Side-chain edits in a minibinder against a bacterial Aha1-like protein

The binder covers a surface made of helices and neighbouring loops on a bacterial Activator of Hsp90 ATPase homologue 1/2-like C-terminal domain-containing protein. The helices present aromatic and other nonpolar side chains among several positively charged ones, and the loops contribute proline, histidine and methionine. The binder is a helical minibinder of 84 residues.

Target sequence: MRTKALAAALLVLAAPLAVAQERALDKQVRVKAPVDAVWNAWTTTEGITSFFAPGANIEARVDGPFEVFMDPSGAPGMKGADGMRILALQDRKMITFTWNAPPHLPEARAQRTYVTLRFKPAENNETDVTLHHGGWGDGGQWDQAYAYFDRAWGNVLANLQKRFAEGKPIDWTAWLEQIRKMKEAAAAKK

Starting binder sequence: PSEEELKKFFEFQKKQIKKIEEEFIKEARGKKGKTEKQKEEDIEVIKEIVKILQNALEEDKKDLTQMDPLLLIAKDFLQELLNQ

The two are predicted to dock like this:
């Protein structure tokens, strides 16, 4: 009887399910604004600059730019999310775009991840926003980028809530002044 | 955010700024291919940028939502400095 051969065959058949369990960041916030307003905040240049970053270039179409610039005075390709593009779009419901690591993580930055925002109407003319950031590599600079965006997305979504709760755009004046001061400090040593 | 949450976040950010300083000074001192004068110039810039971060933290005690992104951009500047 070949009972040992049957056990070996069963182990071989069970072993090959290597599920690629990719980590992802998942965030959810409630925003005190209707879906149309929150959608517009994510899908226009002026909308993004009201909560996310001081500079942006957004054209809300498949393969349109979704560029977000924390340092608009940076060199080309070094402003932030330079060259990011919209992958998918369902009006008022979902936008998916490519994303990159920050400039100080160049190995991770050379490749792309993706971010999906979803928008659902909620009670009191408010909006539930979910954010999914997937497509991560493993180890090295990927671990650093993952840890950074875990915190950074929390801050971005808090700014989104604040922008609508206060009814006015985030003021980037102090931010841009800090960027200018740091650049001056570095230049003064040359 | 409550006063207690803001205080916790402020203390957290103070620690992060100190960690940035310590890590980048250590990296600057160990950087191969730079003269001792170049290393000291880099350390001076690191200290100036840390001072800018500390001042920003003190000025924005009531609204700290910009500190995490500011720390990131400072790391970008410092990494570029050390790689020159």
């Amino acid at each position: 009887m070949r009972t040992k051969a049957l056990a070996a065959a069963l182990l071989v058949l069970a072993a090959p399910l290597a599920v690629a369990q990719e980590r992802a960041l998942d965030k959810q916030v409630r925003v005190k604004a209707p879906v149309d307003a929150v959608w517009n905040a994510w899908t226009t240049t002026e909308g993004i600059t009201s909560f996310f970053a001081p500079g942006a270039n957004i054209e809300a179409r498949v393969d349109g730019p979704f560029e977000v610039f924390m340092d608009p005075s940076g060199a080309p390709g070094m402003k932030g999310a330079d060259g990011m593009r919209i992958l998918a779009l369902q009006d008022r419901k979902m936008i998916t775009f490519t994303w990159n690591a920050p400039p100080h993580l160049p190995e991770a930055r050379a490749q792309r991840t993706y971010v999906t925002l979803r928008f659902k109407p909620a009670e009191n003319n408010e909006t539930d926003v979910t954010l999914h950031h997937g497509g991560w590599g493993d180890g090295g600079q990927w671990d650093q980028a993952y840890a950074y965006f875990d915190r950074a997305w929390g801050n971005v979504l808090a700014n989104l809530q604040k922008r609508f709760a206060e009814g006015k755009p985030i003021d980037w004046t102090a931010w841009l002044e800090q960027i200018r001061k740091m650049k001056e400090a570095a230049a003064a040593k040359k | 955010p409550s006063e207690e949450e803001l205080k916790k976040f402020f203390e957290f950010q103070k620690k992060q700024i100190k960690k940035i300083e310590e890590e980048f000074i250590k990296e600057a001192r160990g950087k191969k291919g730079k003269t001792e004068k170049q290393k000291e110039e880099d350390i001076e810039v690191i200290k100036e940028i840390v001072k800018i971060l500390q001042n920003a933290l003190e000025e924005d005690k009531k609204d700290l939502t910009q500190m995490d992104p500011l720390l990131l951009i400072a790391k970008d500047f410092l990494q570029e400095l050390l790689n020159q």

All structures here are computed, and the changes in binding are estimated from them without any experimental test. Each variant is built on the running best, initially the starting design, and is compared with it. Edited residues always belong to the binder.

The first variant changes Glu44 to Met in helix 2, where the glutamate has no stable contact with the target. Predicted binding is essentially unchanged, and the edit is not kept. Methionine also finds no lasting partner, which probably explains why exchanging a charge for a nonpolar chain matters so little.

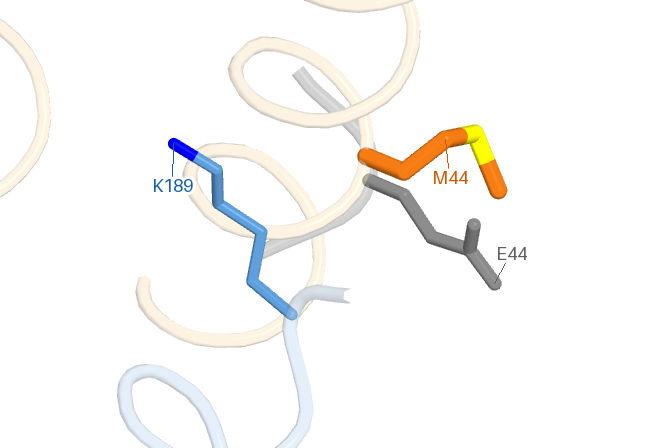
Glu44 to Met near target Lys189, with the old side chain in gray, the new one in orange and the target in blue. Here and below, any dashes link polar atoms that lie close in one sampled model; a bond that most other predictions lack is treated as absent in the text.

Pro69 to Phe replaces a helix 3 residue that rests against target Trp175. The modelled interface is about as good as before, so proline stays. Phenylalanine keeps the tryptophan contact and also reaches target Met70, Ala152 and Val156. There appears to be room for a ring, but the contacts do not explain why filling it brings no gain.

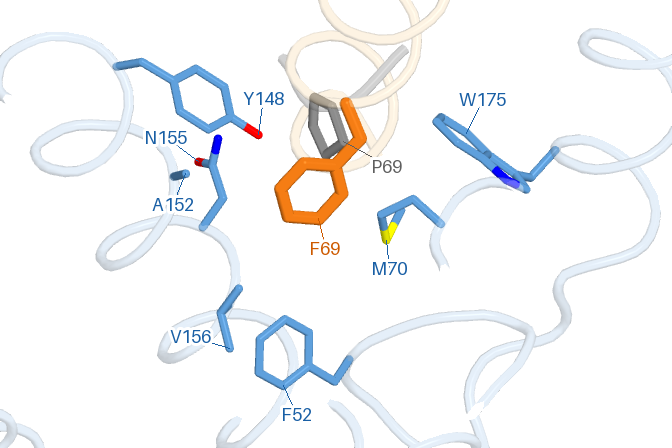
Pro69 to Phe among target residues including Met70, Ala152, Val156 and Trp175.

The next variant combines Gln13 to Glu in helix 1 with Ile52 to Leu in helix 2. The glutamine has no regular partner on the target, while the isoleucine lies against target Lys181 and Met182. Predicted binding hardly moves, and neither edit is retained. Leucine meets the same residues, and Glu13 forms a salt bridge with target Arg151. Pairing charges costs both some hydration, which may offset their attraction.

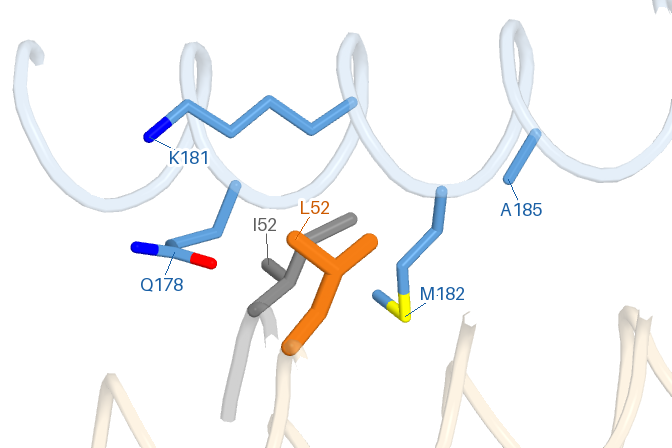
Ile52 to Leu beside target Gln178, Lys181, Met182 and Ala185.

Leu70 to Val is paired with Gln84 to Ile. Leu70, in helix 3, contacts target Trp175, Gln178 and Met182, whereas the terminal Gln84 only grazes target Lys190. Predicted binding is sharply reduced, and the starting design remains the running best. Valine retains only the Trp175 contact, and Ile84 has no stable partner. Elsewhere, binder Ile73 meets target Met182, and binder Gln79 hydrogen bonds to the backbone of target His104. A plausible cause of the loss is that the short, β-branched valine cannot span the target helix as leucine does, although the two edits are not tested separately.

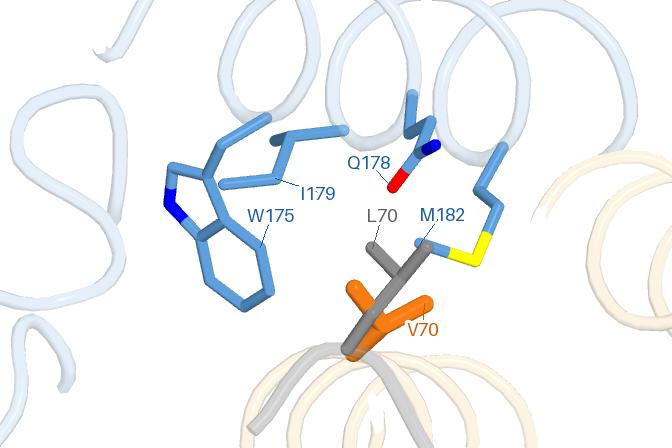
Leu70 to Val facing target Trp175, Gln178, Ile179 and Met182.

Leu72 to Ala alters a helix 3 residue in contact with target Pro102, His104 and Tyr148. The modelled interface improves greatly, and this variant becomes the running best. Alanine still touches Tyr148, and its backbone now hydrogen bonds to His104, while binder Gln66 loses contact with target Trp172. The branched, nonpolar end of leucine may fit poorly beside the histidine loop, so that removing it lets the helix settle more favorably.

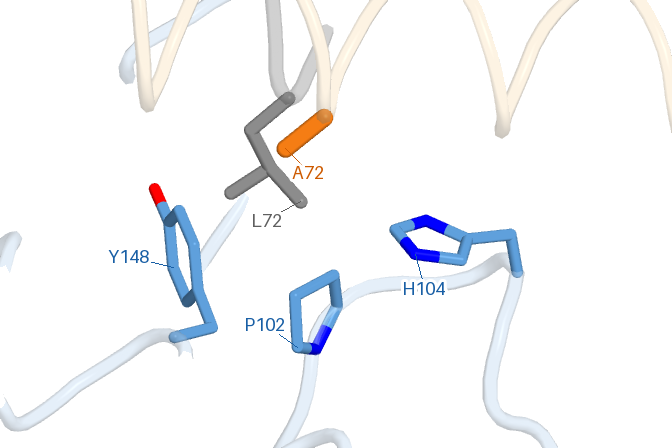
Leu72 to Ala beside target Pro102, His104 and Tyr148.

With Ala72 in place, Asp76 to Tyr and Phe77 to Ile change adjacent residues of helix 3. The aspartate touches target Pro103 and hydrogen bonds to the side chain and backbone of target His104. The phenylalanine lies against target Ile179, Met182 and Lys183. Predicted binding is improved, and both edits join the running best.

Tyr76 gives up the hydrogen bonds but lies along Pro103 and His104 and extends to target Met78, while Ile77 keeps Met182 and Lys183. Binder Leu53, Ala56 and Gln66 gain contacts with target Met182, Gln178 and Trp172, respectively, and the backbone hydrogen bond of binder Ala72 disappears. These scattered changes suggest that the binder reseats with broader packing, but neither edit can be credited alone.

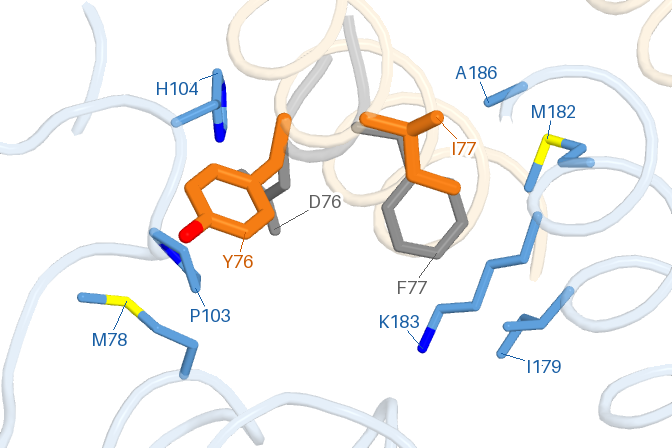
Asp76 to Tyr and Phe77 to Ile, with target residues including Met78, Pro103, His104, Met182 and Lys183.

Phe12 to Tyr adds a hydroxyl to a helix 1 ring that leans on target Arg151. This leaves predicted binding effectively unchanged, and phenylalanine is retained. Tyrosine makes the same contact, suggesting that the shared aromatic ring is what the arginine engages.

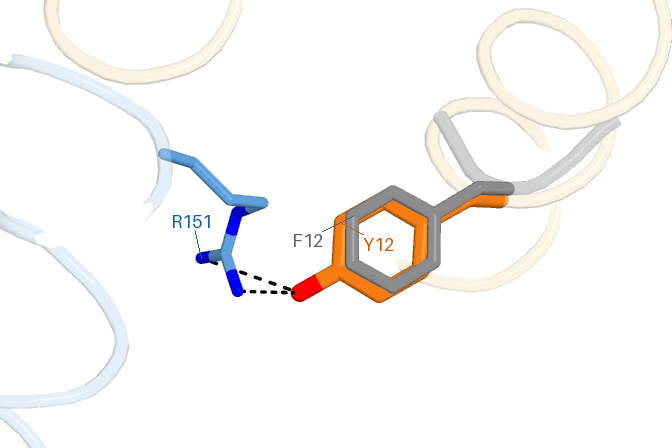
Phe12 to Tyr next to target Arg151.

Asp68 to Thr replaces a helix 3 residue that touches target Tyr148 and forms a salt bridge with target Arg151. The modelled interface holds about level, and the edit is set aside. Threonine loses the salt bridge and sits against Tyr148 and target Ala152. Either the charge pair contributes little or the new packing compensates for it.

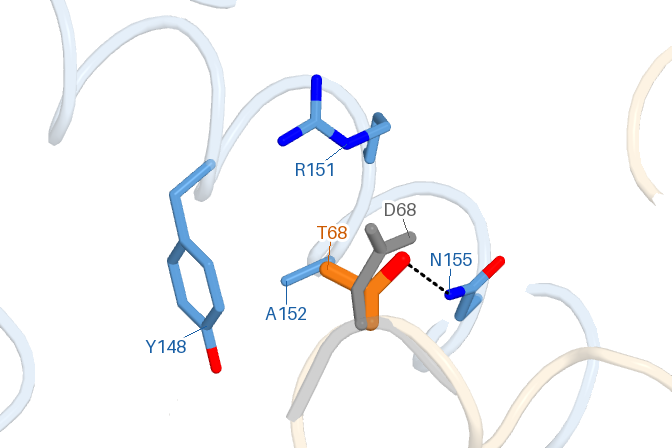
Asp68 to Thr among target Tyr148, Arg151, Ala152 and Asn155.

Gln84 to Trp changes the binder's terminal residue, which in the running best just brushes target Lys189. Predicted binding stays much the same, so glutamine remains. Tryptophan makes no persistent contact, perhaps because a chain end is too mobile to hold the ring against the target.

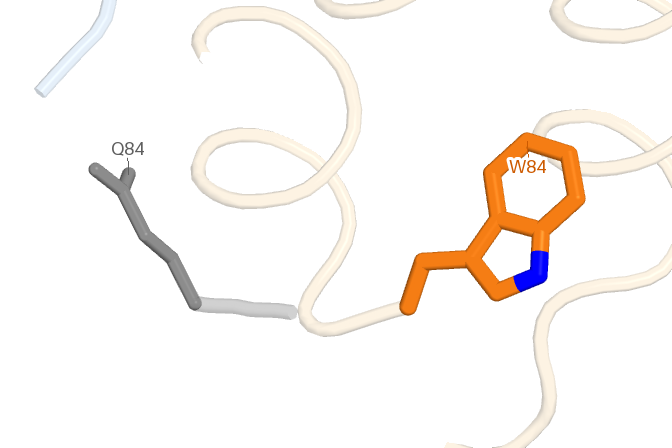
Gln84 to Trp, with the old binder overlaid on the new pose.

Leu70 to Met and Tyr76 to Val come together in helix 3. The leucine spans target Trp175, Gln178 and Met182, and the tyrosine covers target Met78, Pro103 and His104. There is no appreciable change in predicted binding, and neither edit is carried forward. The new methionine keeps Trp175 and Gln178, valine keeps Pro103 and His104, and binder Ala72 gains a contact with that histidine. Methionine seems long enough to stand in for leucine, reaching Gln178 where the earlier valine at position 70 does not, though the paired edits could mask each other.

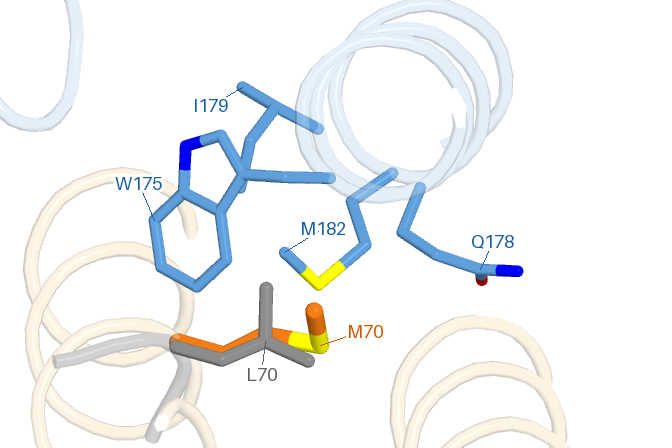
Leu70 to Met facing target Trp175, Gln178, Ile179 and Met182.

Another variant joins Asp42 to Tyr in helix 2 with Leu64 to Tyr in the following loop. The aspartate has no stable target contact, and the leucine only skims target Asn155. The modelled interface neither improves nor deteriorates appreciably, and both edits are dropped. Neither tyrosine engages the target more than the residue it replaces, the likely reason for the flat result. Binder Glu41 gains a contact with target Lys189, while binder Asp68 loses one with target Tyr148.

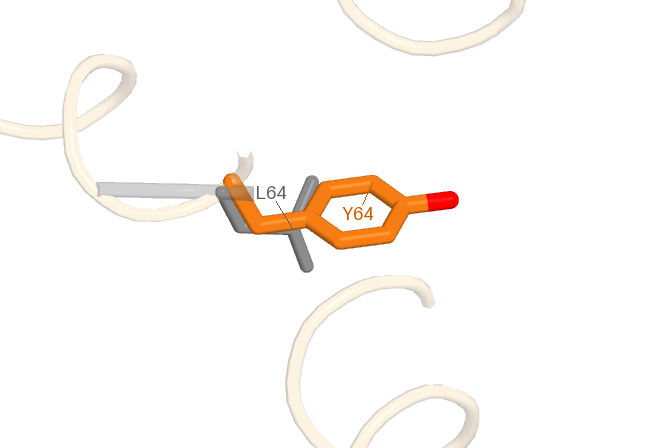
A close view of Leu64 to Tyr in the binder.

Ala72 to Glu is combined with Ile77 to Val. The alanine touches target Tyr148, and the isoleucine contacts target Met182 and Lys183. Predicted binding is nearly unchanged, and the running best stands. Glutamate reaches target Pro102, His104 and Tyr148 and hydrogen bonds to the histidine, while valine makes only glancing contact with target Met182, Lys183 and Ala186. Size alone therefore seems not to explain leucine's showing at position 72: a longer side chain may be acceptable if it is flexible and offers His104 a polar partner.

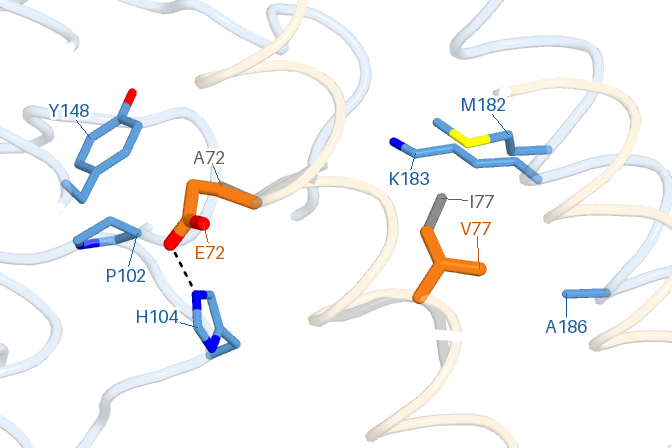
Ala72 to Glu and Ile77 to Val, with target Pro102, His104, Tyr148, Met182, Lys183 and Ala186.

Ile49 to Arg changes a helix 2 residue that sits against target Met182. The modelled interface deteriorates severely, and isoleucine is kept. Arginine still touches the methionine, but binder Val45, Glu48 and Ala56 lose their respective contacts with target Ala186, Ala185 and Gln178. A long, charged side chain is costly to bury in nonpolar surroundings, and accommodating it probably loosens helix 2 from the target over several turns.

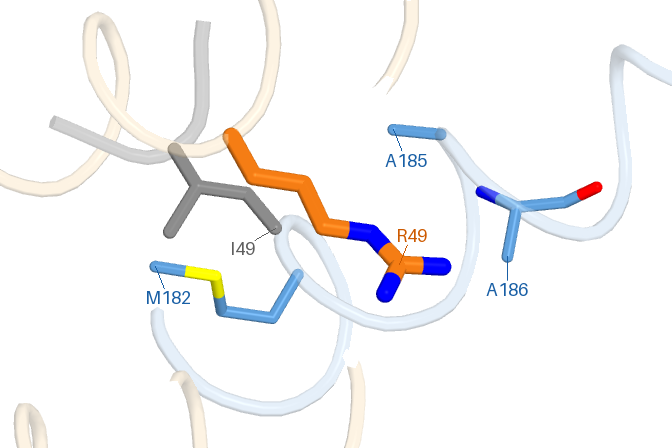
Ile49 to Arg beside target Met182, Ala185 and Ala186.

Asp63 to Glu lengthens a loop residue that forms a salt bridge with target Lys162. Predicted binding remains about the same, and the edit is not adopted. Glutamate preserves the bridge, presumably because the loop and the flexible lysine absorb the extra methylene group.

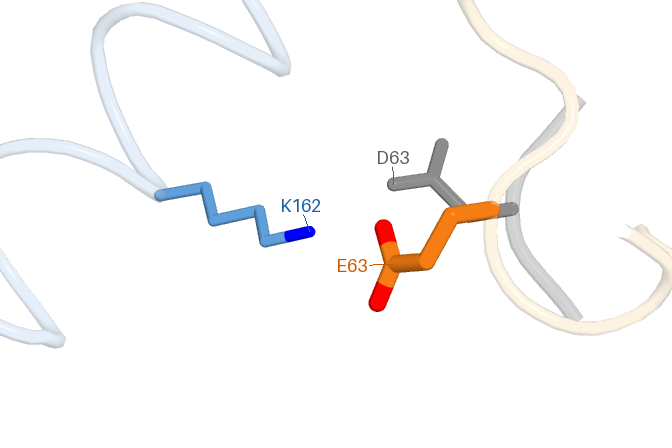
Asp63 to Glu opposite target Lys162.

Tyr76 to Phe removes the hydroxyl from the ring that contacts target Met78, Pro103 and His104. The modelled interface is comparable, so tyrosine stays. Phenylalanine meets the same residues, which implies that the hydroxyl adds little.

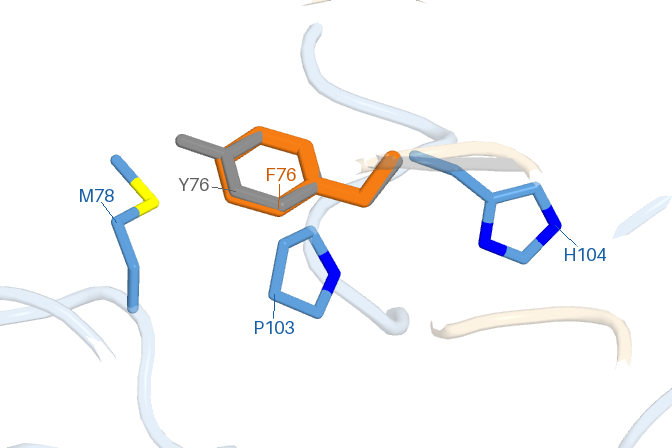
Tyr76 to Phe beside target Met78, Pro103 and His104.

Asp42 to Glu and Asp68 to Glu extend two acidic side chains. Asp42 lacks a regular target partner, while Asp68 touches target Tyr148 and pairs with target Arg151. Predicted binding is practically unchanged, and both aspartates remain. Glu68 reproduces the old contacts, and Glu42 reaches target Lys189 to form a salt bridge. That pair lies at the edge of the site, where water probably screens much of its attraction.

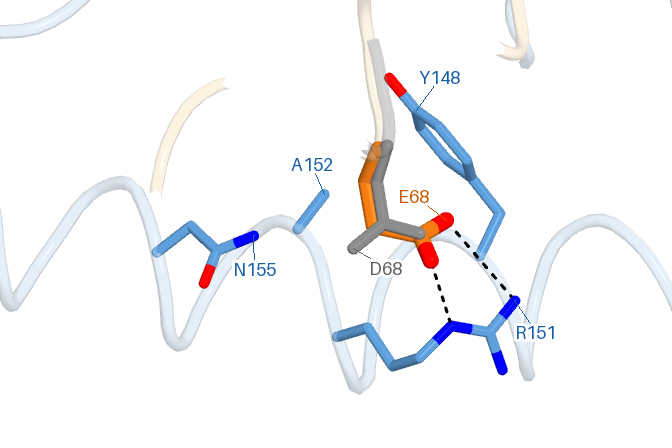
Asp68 to Glu among target Tyr148, Arg151, Ala152 and Asn155.

Ile73 to Val shortens a helix 3 residue that contacts target Met70, Asp71, Trp175 and Ile179. Little changes in predicted binding, and the edit is not kept. Valine retains only Ile179 from that group but picks up target Met182, which may make up for the contacts it loses.

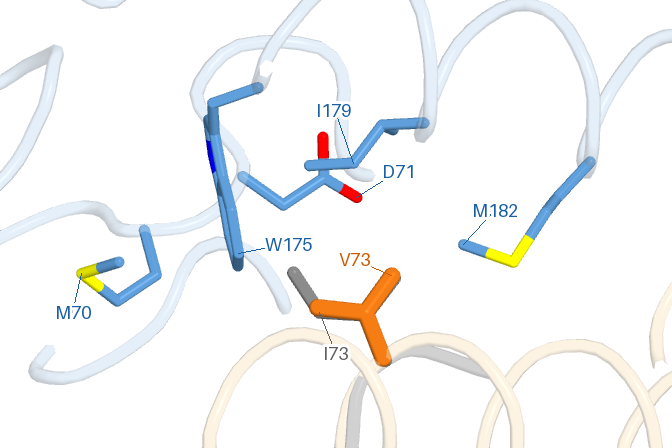
Ile73 to Val among target Met70, Asp71, Trp175, Ile179 and Met182.

The best design overall carries Leu72 to Ala, Asp76 to Tyr and Phe77 to Ile. Its predicted binding is greatly improved over the start, and its interface is modelled with confidence.

Final binder sequence: PSEEELKKFFEFQKKQIKKIEEEFIKEARGKKGKTEKQKEEDIEVIKEIVKILQNALEEDKKDLTQMDPLLAIAKYILQELLNQ

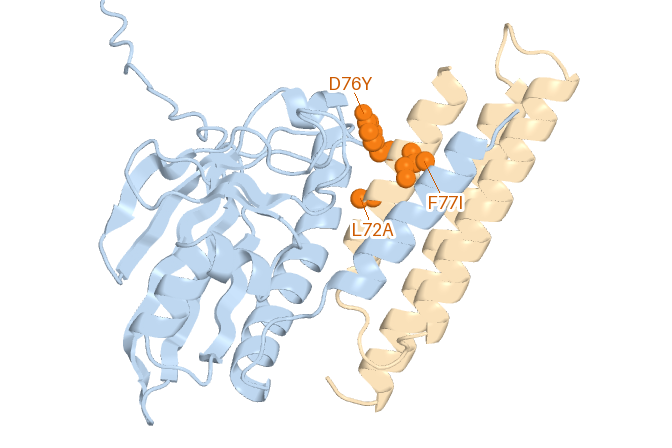
The whole final complex, with the target in pale blue, the binder in pale orange and the side chains that differ from the start as orange spheres.

Taken together, the predictions favor a binder whose helices 2 and 3 lay nonpolar side chains along the target's helical stretch from Trp175 to Ala186. Target Met182 is central, contacted by binder Ile49, Ile52, Leu53, Leu70, Ala74 and Ile77. Binder position 49 favors nonpolar isoleucine over charged arginine. Position 70 appears to need the reach of leucine or methionine, although that evidence comes from paired edits. Binder positions 69 and 73 are more forgiving, accepting phenylalanine and valine, respectively.

Beside the target's His104 loop, the predictions favor alanine at binder position 72, the clearest gain from a single edit, with glutamate tolerated in a paired variant. Tyrosine at 76 and isoleucine at 77 are favored as a pair, and other hydrophobic residues appear to serve similarly: phenylalanine or valine at 76, and valine at 77. Binder positions 63 and 68 pair with target Lys162 and Arg151 as either aspartate or glutamate, though the charge at 68 is dispensable.

The models argue against leucine at binder position 72, arginine at 49 and probably valine at 70. They show no benefit from extra peripheral salt bridges or from large side chains at positions that scarcely reach the target.